# Minibinder design against Weissella ceti 5-formyltetrahydrofolate cyclo-ligase

Target sequence: MKTKAEIRENGLTYYANQTSEERATLMQFVVRQVTATNVWQNAEHIALTLSQSNELPTELLIQTALLQKKKVYLPRVAPNHQLKFIQIDETTQYEKHRFGMLEPIGDVLIDVTELDLIMVPGIAFSEQGDRVGFGGGYYDRFLAEHKEISTMGIAATELITVAPNWHVEPFDVSVDTIVRIGERHA

Starting binder sequence: MEKYTFFEIILQALMGRLQYFADKFKEYGPSSFSKEDKEDIIEFAIVLASLEKKERKFKKKKKKKKKKKR

Backbone model:
């Protein structure tokens, strides 16, 4: 058994140690493997995340979603540990906050009941859908109130276990679909 | 007050791969590019060109909107 903190440190280190070349390859695998799923292909309103440099890269996936004419939303933290989802397009601007996080500039919020698919950020997953997030509990809280939304988790294959090797709390919300990045070749 | 376009975000994310291609071209010439290298270059060019084209169209609409509000 490992602590969630140990798993987070391992995962963040894994991505931080990627060369720029390896990271660009991960970006391409993310696009190819995520967009090949039926869940993605059938979704019109999709919530994604814009990852930091020590996370699995999502930049190309976001642009691909926009090129496919999907409605794309990114999270913004709101008071009382809430998440709001802001619609973006190719002209959206982003501002860098104190800790280096990029947040979209915009004021068009989605009614979350209209989301078809939400990509739930996590540093590690199990094949059963268990997730280690980044420690704030924002998505667990949000998803507990919106269990009807289809959920997807993505991570490098090296960060996905068959079963969770951490303690899963009763309040932890699992994801419906797991996509292992980097195992495109059977 | 630093604001970034998505073009700039994508370009920054791709810079390492673009630098790899630039270095490969400089060191070994264009004949060194594999089929996969060429496909990657084309994919990146399409993504960046689409973003730049959308940005120009948005700027033109914004200028026309300002003139109409006069």
């Amino acid at each position: 058994m490992k602590t969630k903190a140990e798993i987070r440190e391992n995962g963040l280190t894994y991505y931080a140690n990627q060369t720029s070349e390896e990271r660009a390859t991960l970006m391409q695998f993310v696009v190819r493997q995520v967009t090949a799923t039926n869940v993605w292909q059938n979704a019109e309103h999709i919530a994604l995340t814009l990852s930091q440099s020590n996370e699995l890269p999502t930049e190309l996936l976001i642009q691909t979603a926009l090129l496919q004419k999907k409605k794309v939303y990114l999270p913004r933290v709101a008071p009382n540990h809430q998440l709001k989802f802001i619609q973006i397009d190719e002209t959206t601007q982003y501002e860098k906050h104190r800790f280096g996080m990029l947040e979209p500039i915009g004021d068009v919020l989605i009614d979350v009941t209209e989301l078809d698919l939400i990509m739930v950020p996590g540093i590690a997953f199990s094949e059963q859908g268990d997730r280690v997030g980044f420690g704030g509990g924002y998505y667990d809280r949000f998803l507990a109130e919106h269990k009807e939304i289809s959920t997807m988790g993505i991570a490098a294959t090296e960060l996905i276990t068959v079963a969770p090797n951490w303690h899963v709390e009763p309040f932890d919300v699992s994801v419906d679909t797991i996509v292992r990045i980097g195992e495109r070749h059977a | 007050m630093e604001k970034y376009t998505f073009f700039e975000i994508i370009l920054q994310a791709l810079m390492g791969r673009l630098q790899y291609f630039a270095d490969k071209f400089k060191e070994y010439g264009p004949s060194s590019f594999s089929k996969e290298d060429k496909e990657d270059i084309i994919e990146f060019a399409i993504v960046l060109a689409s973003l730049e084209k959308k940005e120009r169209k948005f700027k033109k609409k914004k200028k026309k909107k300002k003139k109409k509000k006069r």

All structures and binding effects described here come from computation, not from measurement.

## Design 1: F6Y

Phe6, in the binder's first helix, rests against target Glu59, Ile62, Gln63 and Tyr94. Predicted affinity for the F6Y variant goes down relative to the starting design, which remains the current lead. The variant cannot be placed reliably on the target. Tyrosine adds only a hydroxyl, so the site may lack room for it or a partner to hydrogen-bond with it.

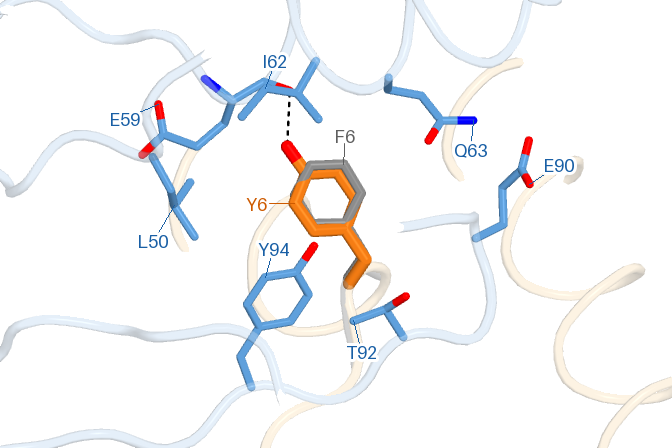
F6Y beside target Glu59, Ile62, Gln63 and Tyr94, with the old side chain in gray, the new one in orange and target residues in blue. Throughout, dashed lines are the polar contacts of just the one model drawn; the text counts only contacts that most of the models share.

## Design 2: L14R

Leu14, further along the same helix, makes a hydrophobic contact with target Met27. L14R in the binder is expected to lower affinity for the target, and is not kept. No dependable binding geometry emerges. A charged guanidinium group is probably a poor substitute for leucine against a nonpolar methionine.

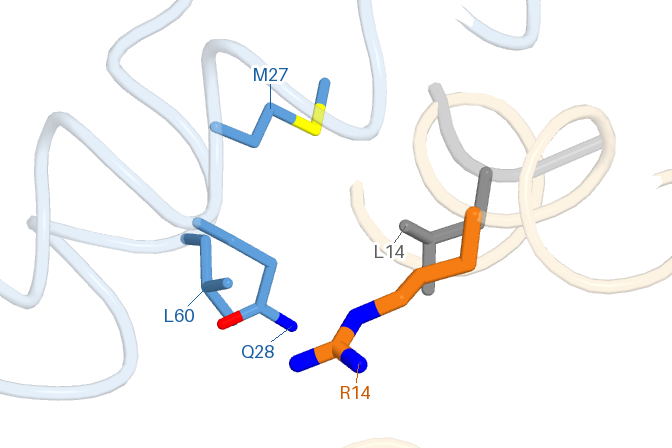
L14R near target Met27, Gln28 and Leu60.

## Design 3: R17E

Binder Arg17 lies against target Glu21 and Ala24 and forms a salt bridge with Glu21. Variant R17E behaves as a compromised binder in the prediction, so arginine stays. Its position on the target is uncertain, but reversing the charge would plausibly turn the attraction to Glu21 into repulsion.

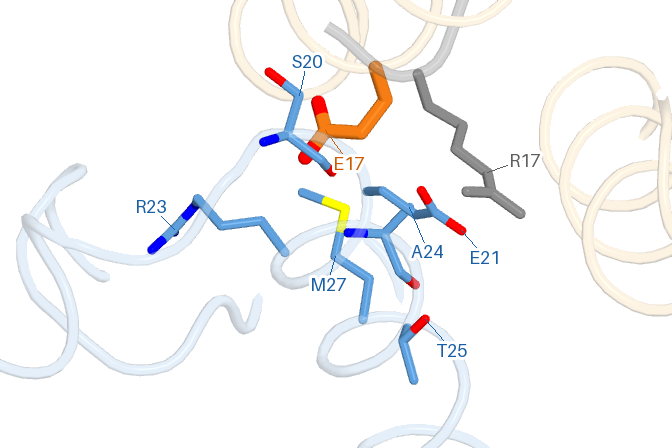
R17E near target Ser20, Glu21 and Ala24.

## Design 4: I10M

Ile10, in the binder's first helix, touches target Glu59 and Leu60. Predicted affinity for the I10M variant goes up sharply, and it becomes the current lead.

Met10 meets the same target residues, but its surroundings shift. Binder Lys3 reaches target Gln93, binder Val47 gains a backbone hydrogen bond to target Gln63, and binder Phe44 moves from target Gln28 to Ala24. Binder Phe6 loses touch with target Glu59. Methionine is longer and more flexible than β-branched isoleucine, which may let both helices settle more comfortably onto the target.

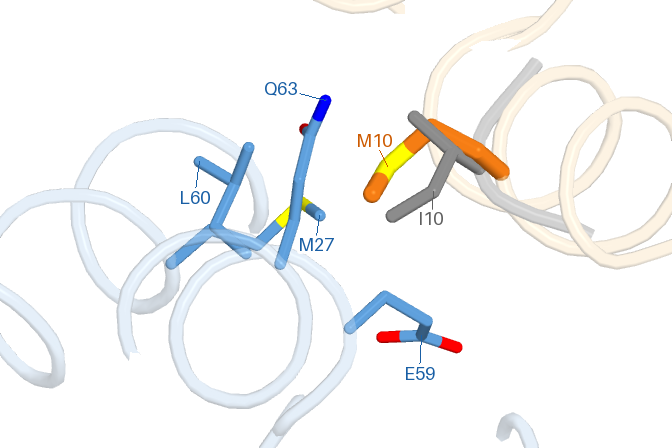
I10M among target Met27, Glu59, Leu60 and Gln63.

## Design 5: F21Y

Phe21, in the binder's first helix, has no lasting contact with the target. F21Y is expected to lower affinity considerably, and the current lead is unchanged.

Tyr21 also stays clear of the target. However, the backbone hydrogen bonds from binder Gly16 to target Ser20 and from binder Val47 to target Gln63 disappear, as does binder Phe44's contact with target Ala24. The effect seems indirect, perhaps because the hydroxyl disturbs how the binder's helices fit together.

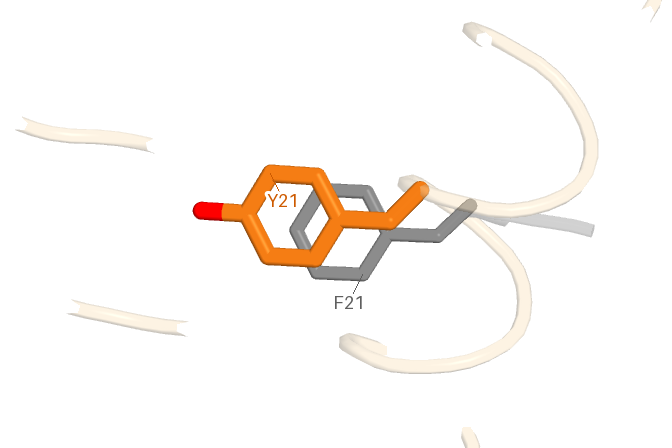
F21Y, with no target residue near enough to be drawn.

## Design 6: F6Y+V47I

In the current lead, binder Phe6 touches target Ile62, Gln63 and Tyr94. Val47, in the binder's second helix, sits against target Leu60 and Gln63, with its backbone hydrogen bond to the latter. Variant F6Y+V47I is modelled as a severely compromised binder, and neither mutation is kept. The complex has no trustworthy arrangement. Both mutations add bulk near Gln63 and could crowd it, but this design cannot separate their effects.

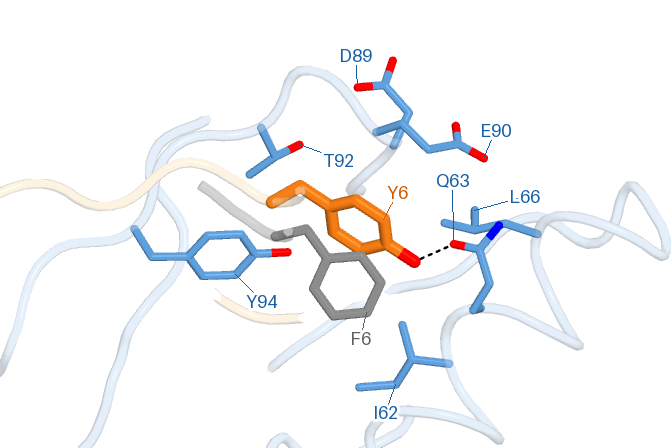
The F6Y mutation of this pair, near target Ile62, Gln63 and Tyr94.

## Design 7: F6Y

Here F6Y is made alone on the I10M lead, replacing the ring that meets target Ile62, Gln63 and Tyr94. Predicted affinity goes down steeply, and Phe6 stays. Again the binder finds no well-defined placement. The hydroxyl is thus enough to cause a large predicted loss, which leaves the effect of V47I unknown.

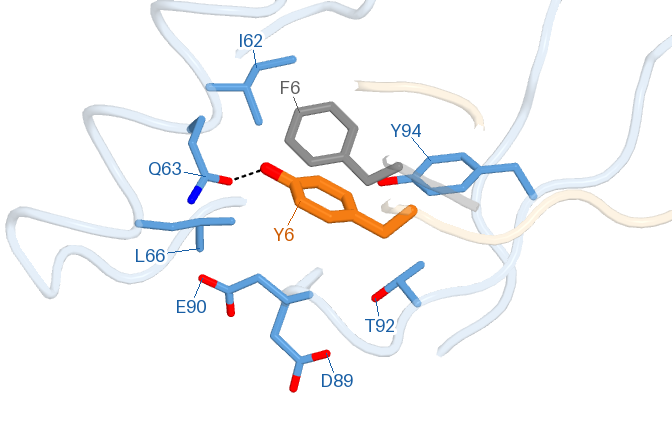
F6Y near target Ile62, Gln63, Glu90 and Tyr94.

## Design 8: F6M

This mutation exchanges the same ring, with its contacts to target Ile62, Gln63 and Tyr94, for a flexible nonpolar chain. F6M in the binder is expected to lower affinity for the target, and is not carried forward.

Met6 keeps only the Tyr94 contact. Elsewhere, binder Ala13 reaches target Met27, binder Asp40 forms a salt bridge with target Arg32, and binder Phe44 returns from target Ala24 to Gln28. The binder's Gly16 and Arg17 lose their hydrogen bond to target Ser20 and close contact with target Glu21, respectively. Taken with tyrosine, this suggests a site that needs both the breadth of a ring and a nonpolar tip.

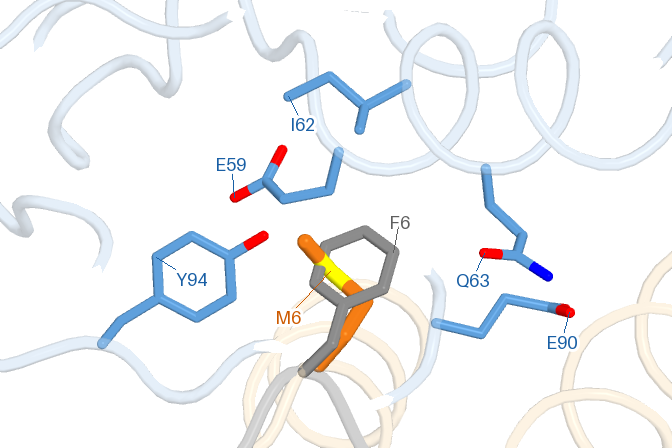
F6M beside target Ile62, Gln63 and Tyr94.

## Design 9: L51K

Leu51, in the binder's second helix, leans on target Gln63 and Glu90. Variant L51K behaves as a badly compromised binder in the model, and leucine is retained. No credible bound arrangement is found. Although lysine might seem a natural partner for Glu90, the position probably depends on nonpolar bulk against the carbon portions of these target side chains.

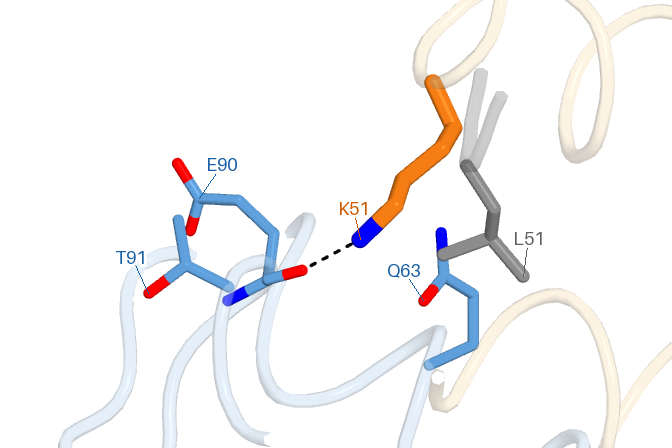
L51K near target Gln63, Glu90 and Thr91.

## Design 10: I9Y

Ile9, in the binder's first helix, nestles into a hydrophobic patch formed by target Leu50, Tyr94 and Leu102. Predicted affinity for the I9Y variant goes down markedly, so the current lead stands. The variant's placement is unresolved. A long, rigid ring with a polar end is likely too much for a space that accommodates isoleucine.

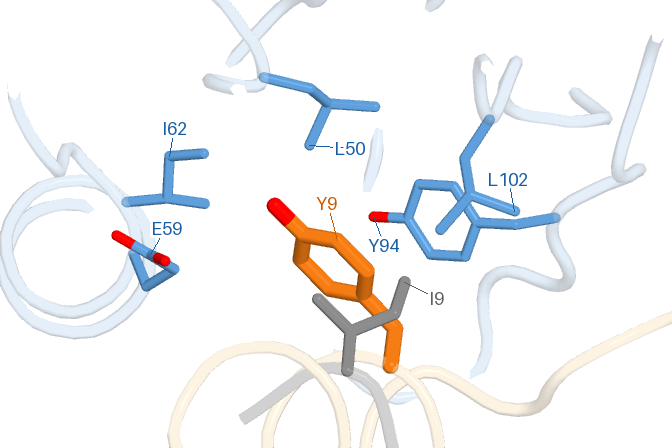
I9Y among target Leu50, Ile62, Tyr94 and Leu102.

## Design 11: L51V

This mutation shortens binder Leu51, which touches target Gln63 and Glu90, while keeping it nonpolar. L51V is expected to lower affinity greatly, and is dropped. As with lysine, the binding geometry is uncertain. Hydrophobicity alone appears insufficient: valine has less reach and is less favorable in a helix, so the two variants together point to a need for leucine's size and shape.

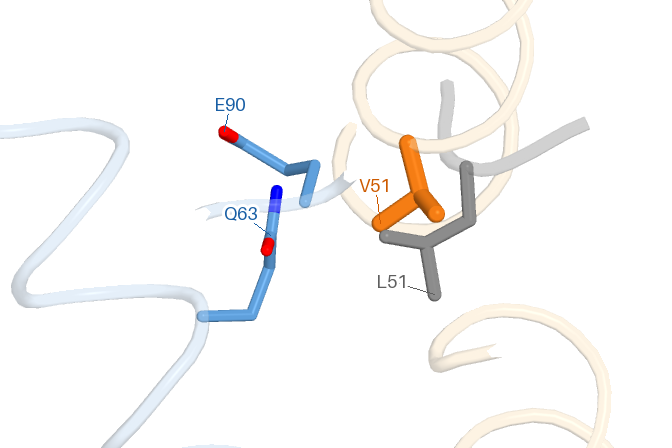
L51V near target Gln63 and Glu90.

## Design 12: D37E

Asp37, in the binder's second helix, makes no persistent contact with the target. Variant D37E is predicted to behave as an improved binder, and the current lead becomes I10M+D37E.

Glu37 does not engage the target either, and the backbone hydrogen bond from binder Gly16 to target Ser20 is lost, so the contacts do not explain the gain. Glutamate generally suits helices better than aspartate and may steady the fold without changing its charge.

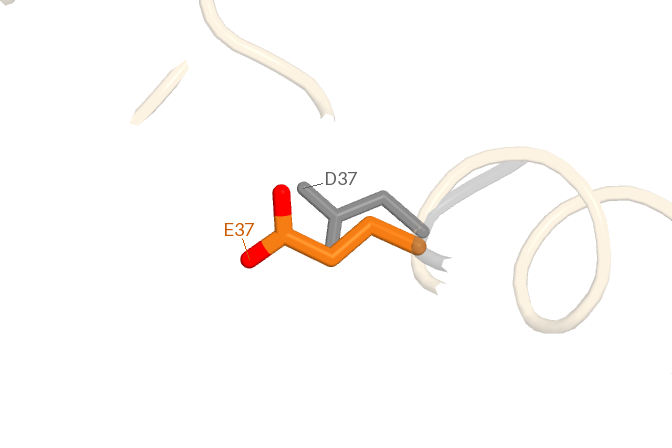
D37E, with no target residue within drawing range.

## Design 13: E43Y

Glu43, in the binder's second helix, hydrogen-bonds to target Gln28. Predicted affinity for the E43Y variant stays about the same, and the current lead keeps glutamate.

Tyr43 instead lies against target Leu60 and Leu67 and hydrogen-bonds to Thr64. In the first helix, binder Phe6, Ala13 and Tyr20 pick up target Glu59, Met27 and Glu21, respectively, while binder Ile9, Leu14 and Arg17 lose close contact with target Leu50, Met27 and Glu21. The gains and losses seem to cancel.

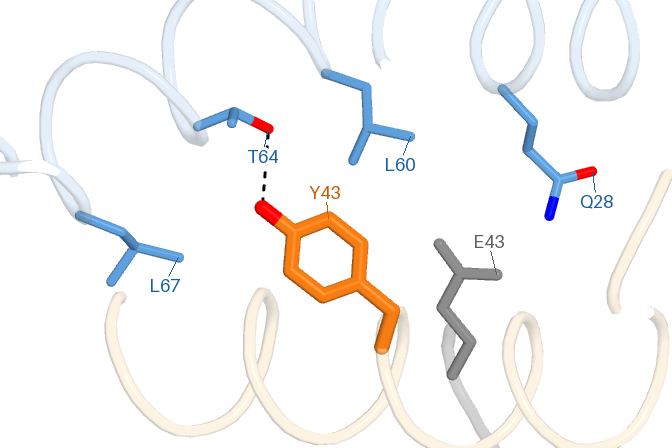
E43Y near target Gln28, Leu60, Thr64 and Leu67.

## Design 14: F6Y

F6Y is now made on the I10M+D37E lead, where binder Phe6 still touches target Ile62, Gln63 and Tyr94. The mutation is expected to lower affinity substantially, and is not adopted. The model again cannot settle on a bound position. The apparent mismatch with the hydroxyl persists across backgrounds, suggesting that it is local to this site.

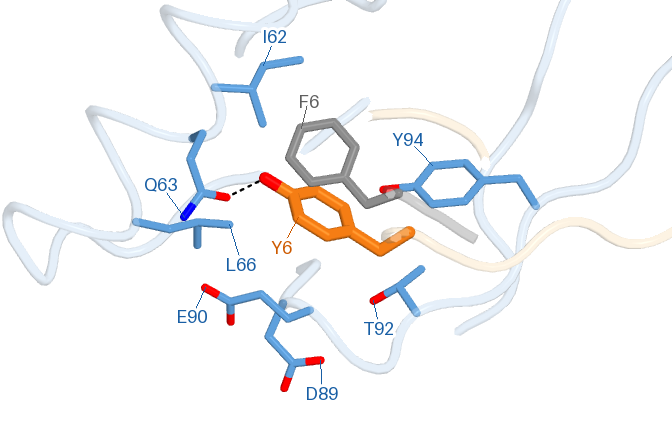
F6Y with target Ile62, Gln63, Leu66 and Tyr94 nearby.

## Design 15: Y4I

Tyr4, in the binder's N-terminal loop, touches target Lys96 and Leu102, and its backbone hydrogen-bonds to the backbone of target Tyr94. Variant Y4I is modelled as roughly equivalent to the current lead, which stays in place. Ile4 gives up the side-chain contacts but preserves the hydrogen bond. Pairing with the target's strand therefore probably matters more here than the ring does.

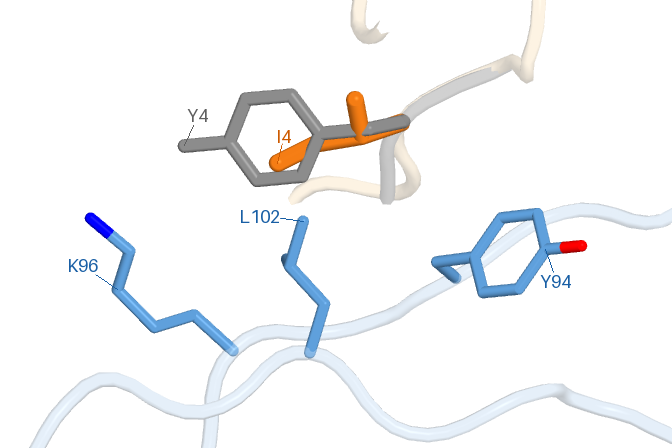
Y4I beside target Tyr94, Lys96 and Leu102.

## Design 16: F7Y+G16P

Both positions lie in the binder's first helix, where Phe7 has no consistent target contact and Gly16 only grazes target Ser20. Predicted affinity for the F7Y+G16P variant goes up, and both mutations join the current lead.

Tyr7 remains out of contact and Pro16 still just brushes Ser20, so the interface offers no explanation. Proline restricts the backbone and can bend a helix, while tyrosine could better suit a position that sees solvent. Neither mutation is tested alone, so neither can take the credit.

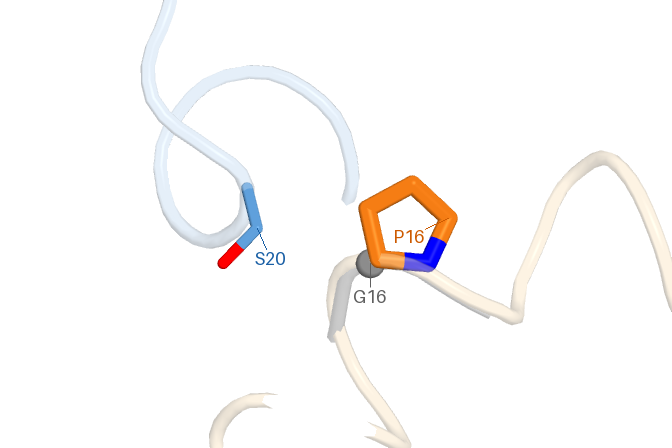
The G16P mutation of this pair, next to target Ser20.

## The final design: I10M+D37E+F7Y+G16P

The best design overall carries these four mutations. It is predicted to bind far better than the starting design, and its interface is modelled with confidence.

Final binder sequence: MEKYTFYEIMLQALMPRLQYFADKFKEYGPSSFSKEEKEDIIEFAIVLASLEKKERKFKKKKKKKKKKKR

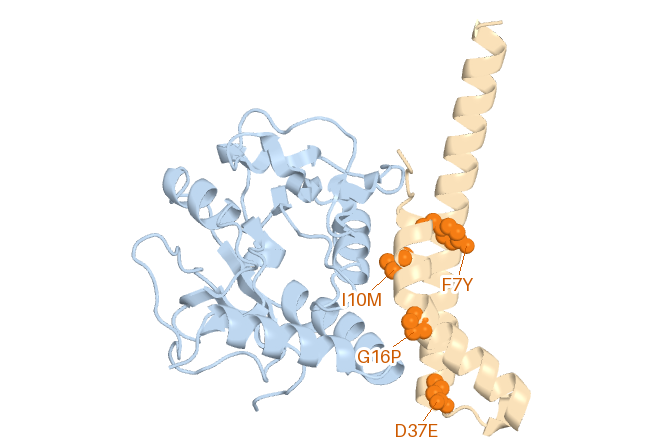
The whole final complex, with the target in pale blue, the binder in pale orange and the side chains that differ from the start as orange spheres.

## What the target wants from a binder

The predictions favor closely fitted nonpolar side chains along the binder's first helix. These are Phe6 against target Ile62, Gln63 and Tyr94; Ile9 against Leu50, Tyr94 and Leu102; and Leu14 against Met27. Flexible Met10, which meets target Glu59, Leu60 and Gln63 in the final design, gives the largest predicted gain. Arginine is preferred at binder position 17, next to target Glu21.

On the second helix, the predictions favor Leu51 against target Gln63 and Glu90. Binder Val47 against target Leu60 and Gln63, the hydrogen bond from binder Asp40 to target Gln28, and the salt bridge from binder Lys54 to target Glu90 also feature in the final interface, though none is tested alone. Binder position 43 accepts glutamate or tyrosine, and position 4 accepts tyrosine or isoleucine, with the backbone bond to target Tyr94 intact in both.

The predictions disfavor tyrosine or methionine at binder position 6, tyrosine at 9, arginine at 14, glutamate at 17, and lysine or valine at 51. Residues outside the interface matter too: the modelled results favor keeping Phe21 rather than tyrosine, using Glu37, and carrying Tyr7 and Pro16 as a pair.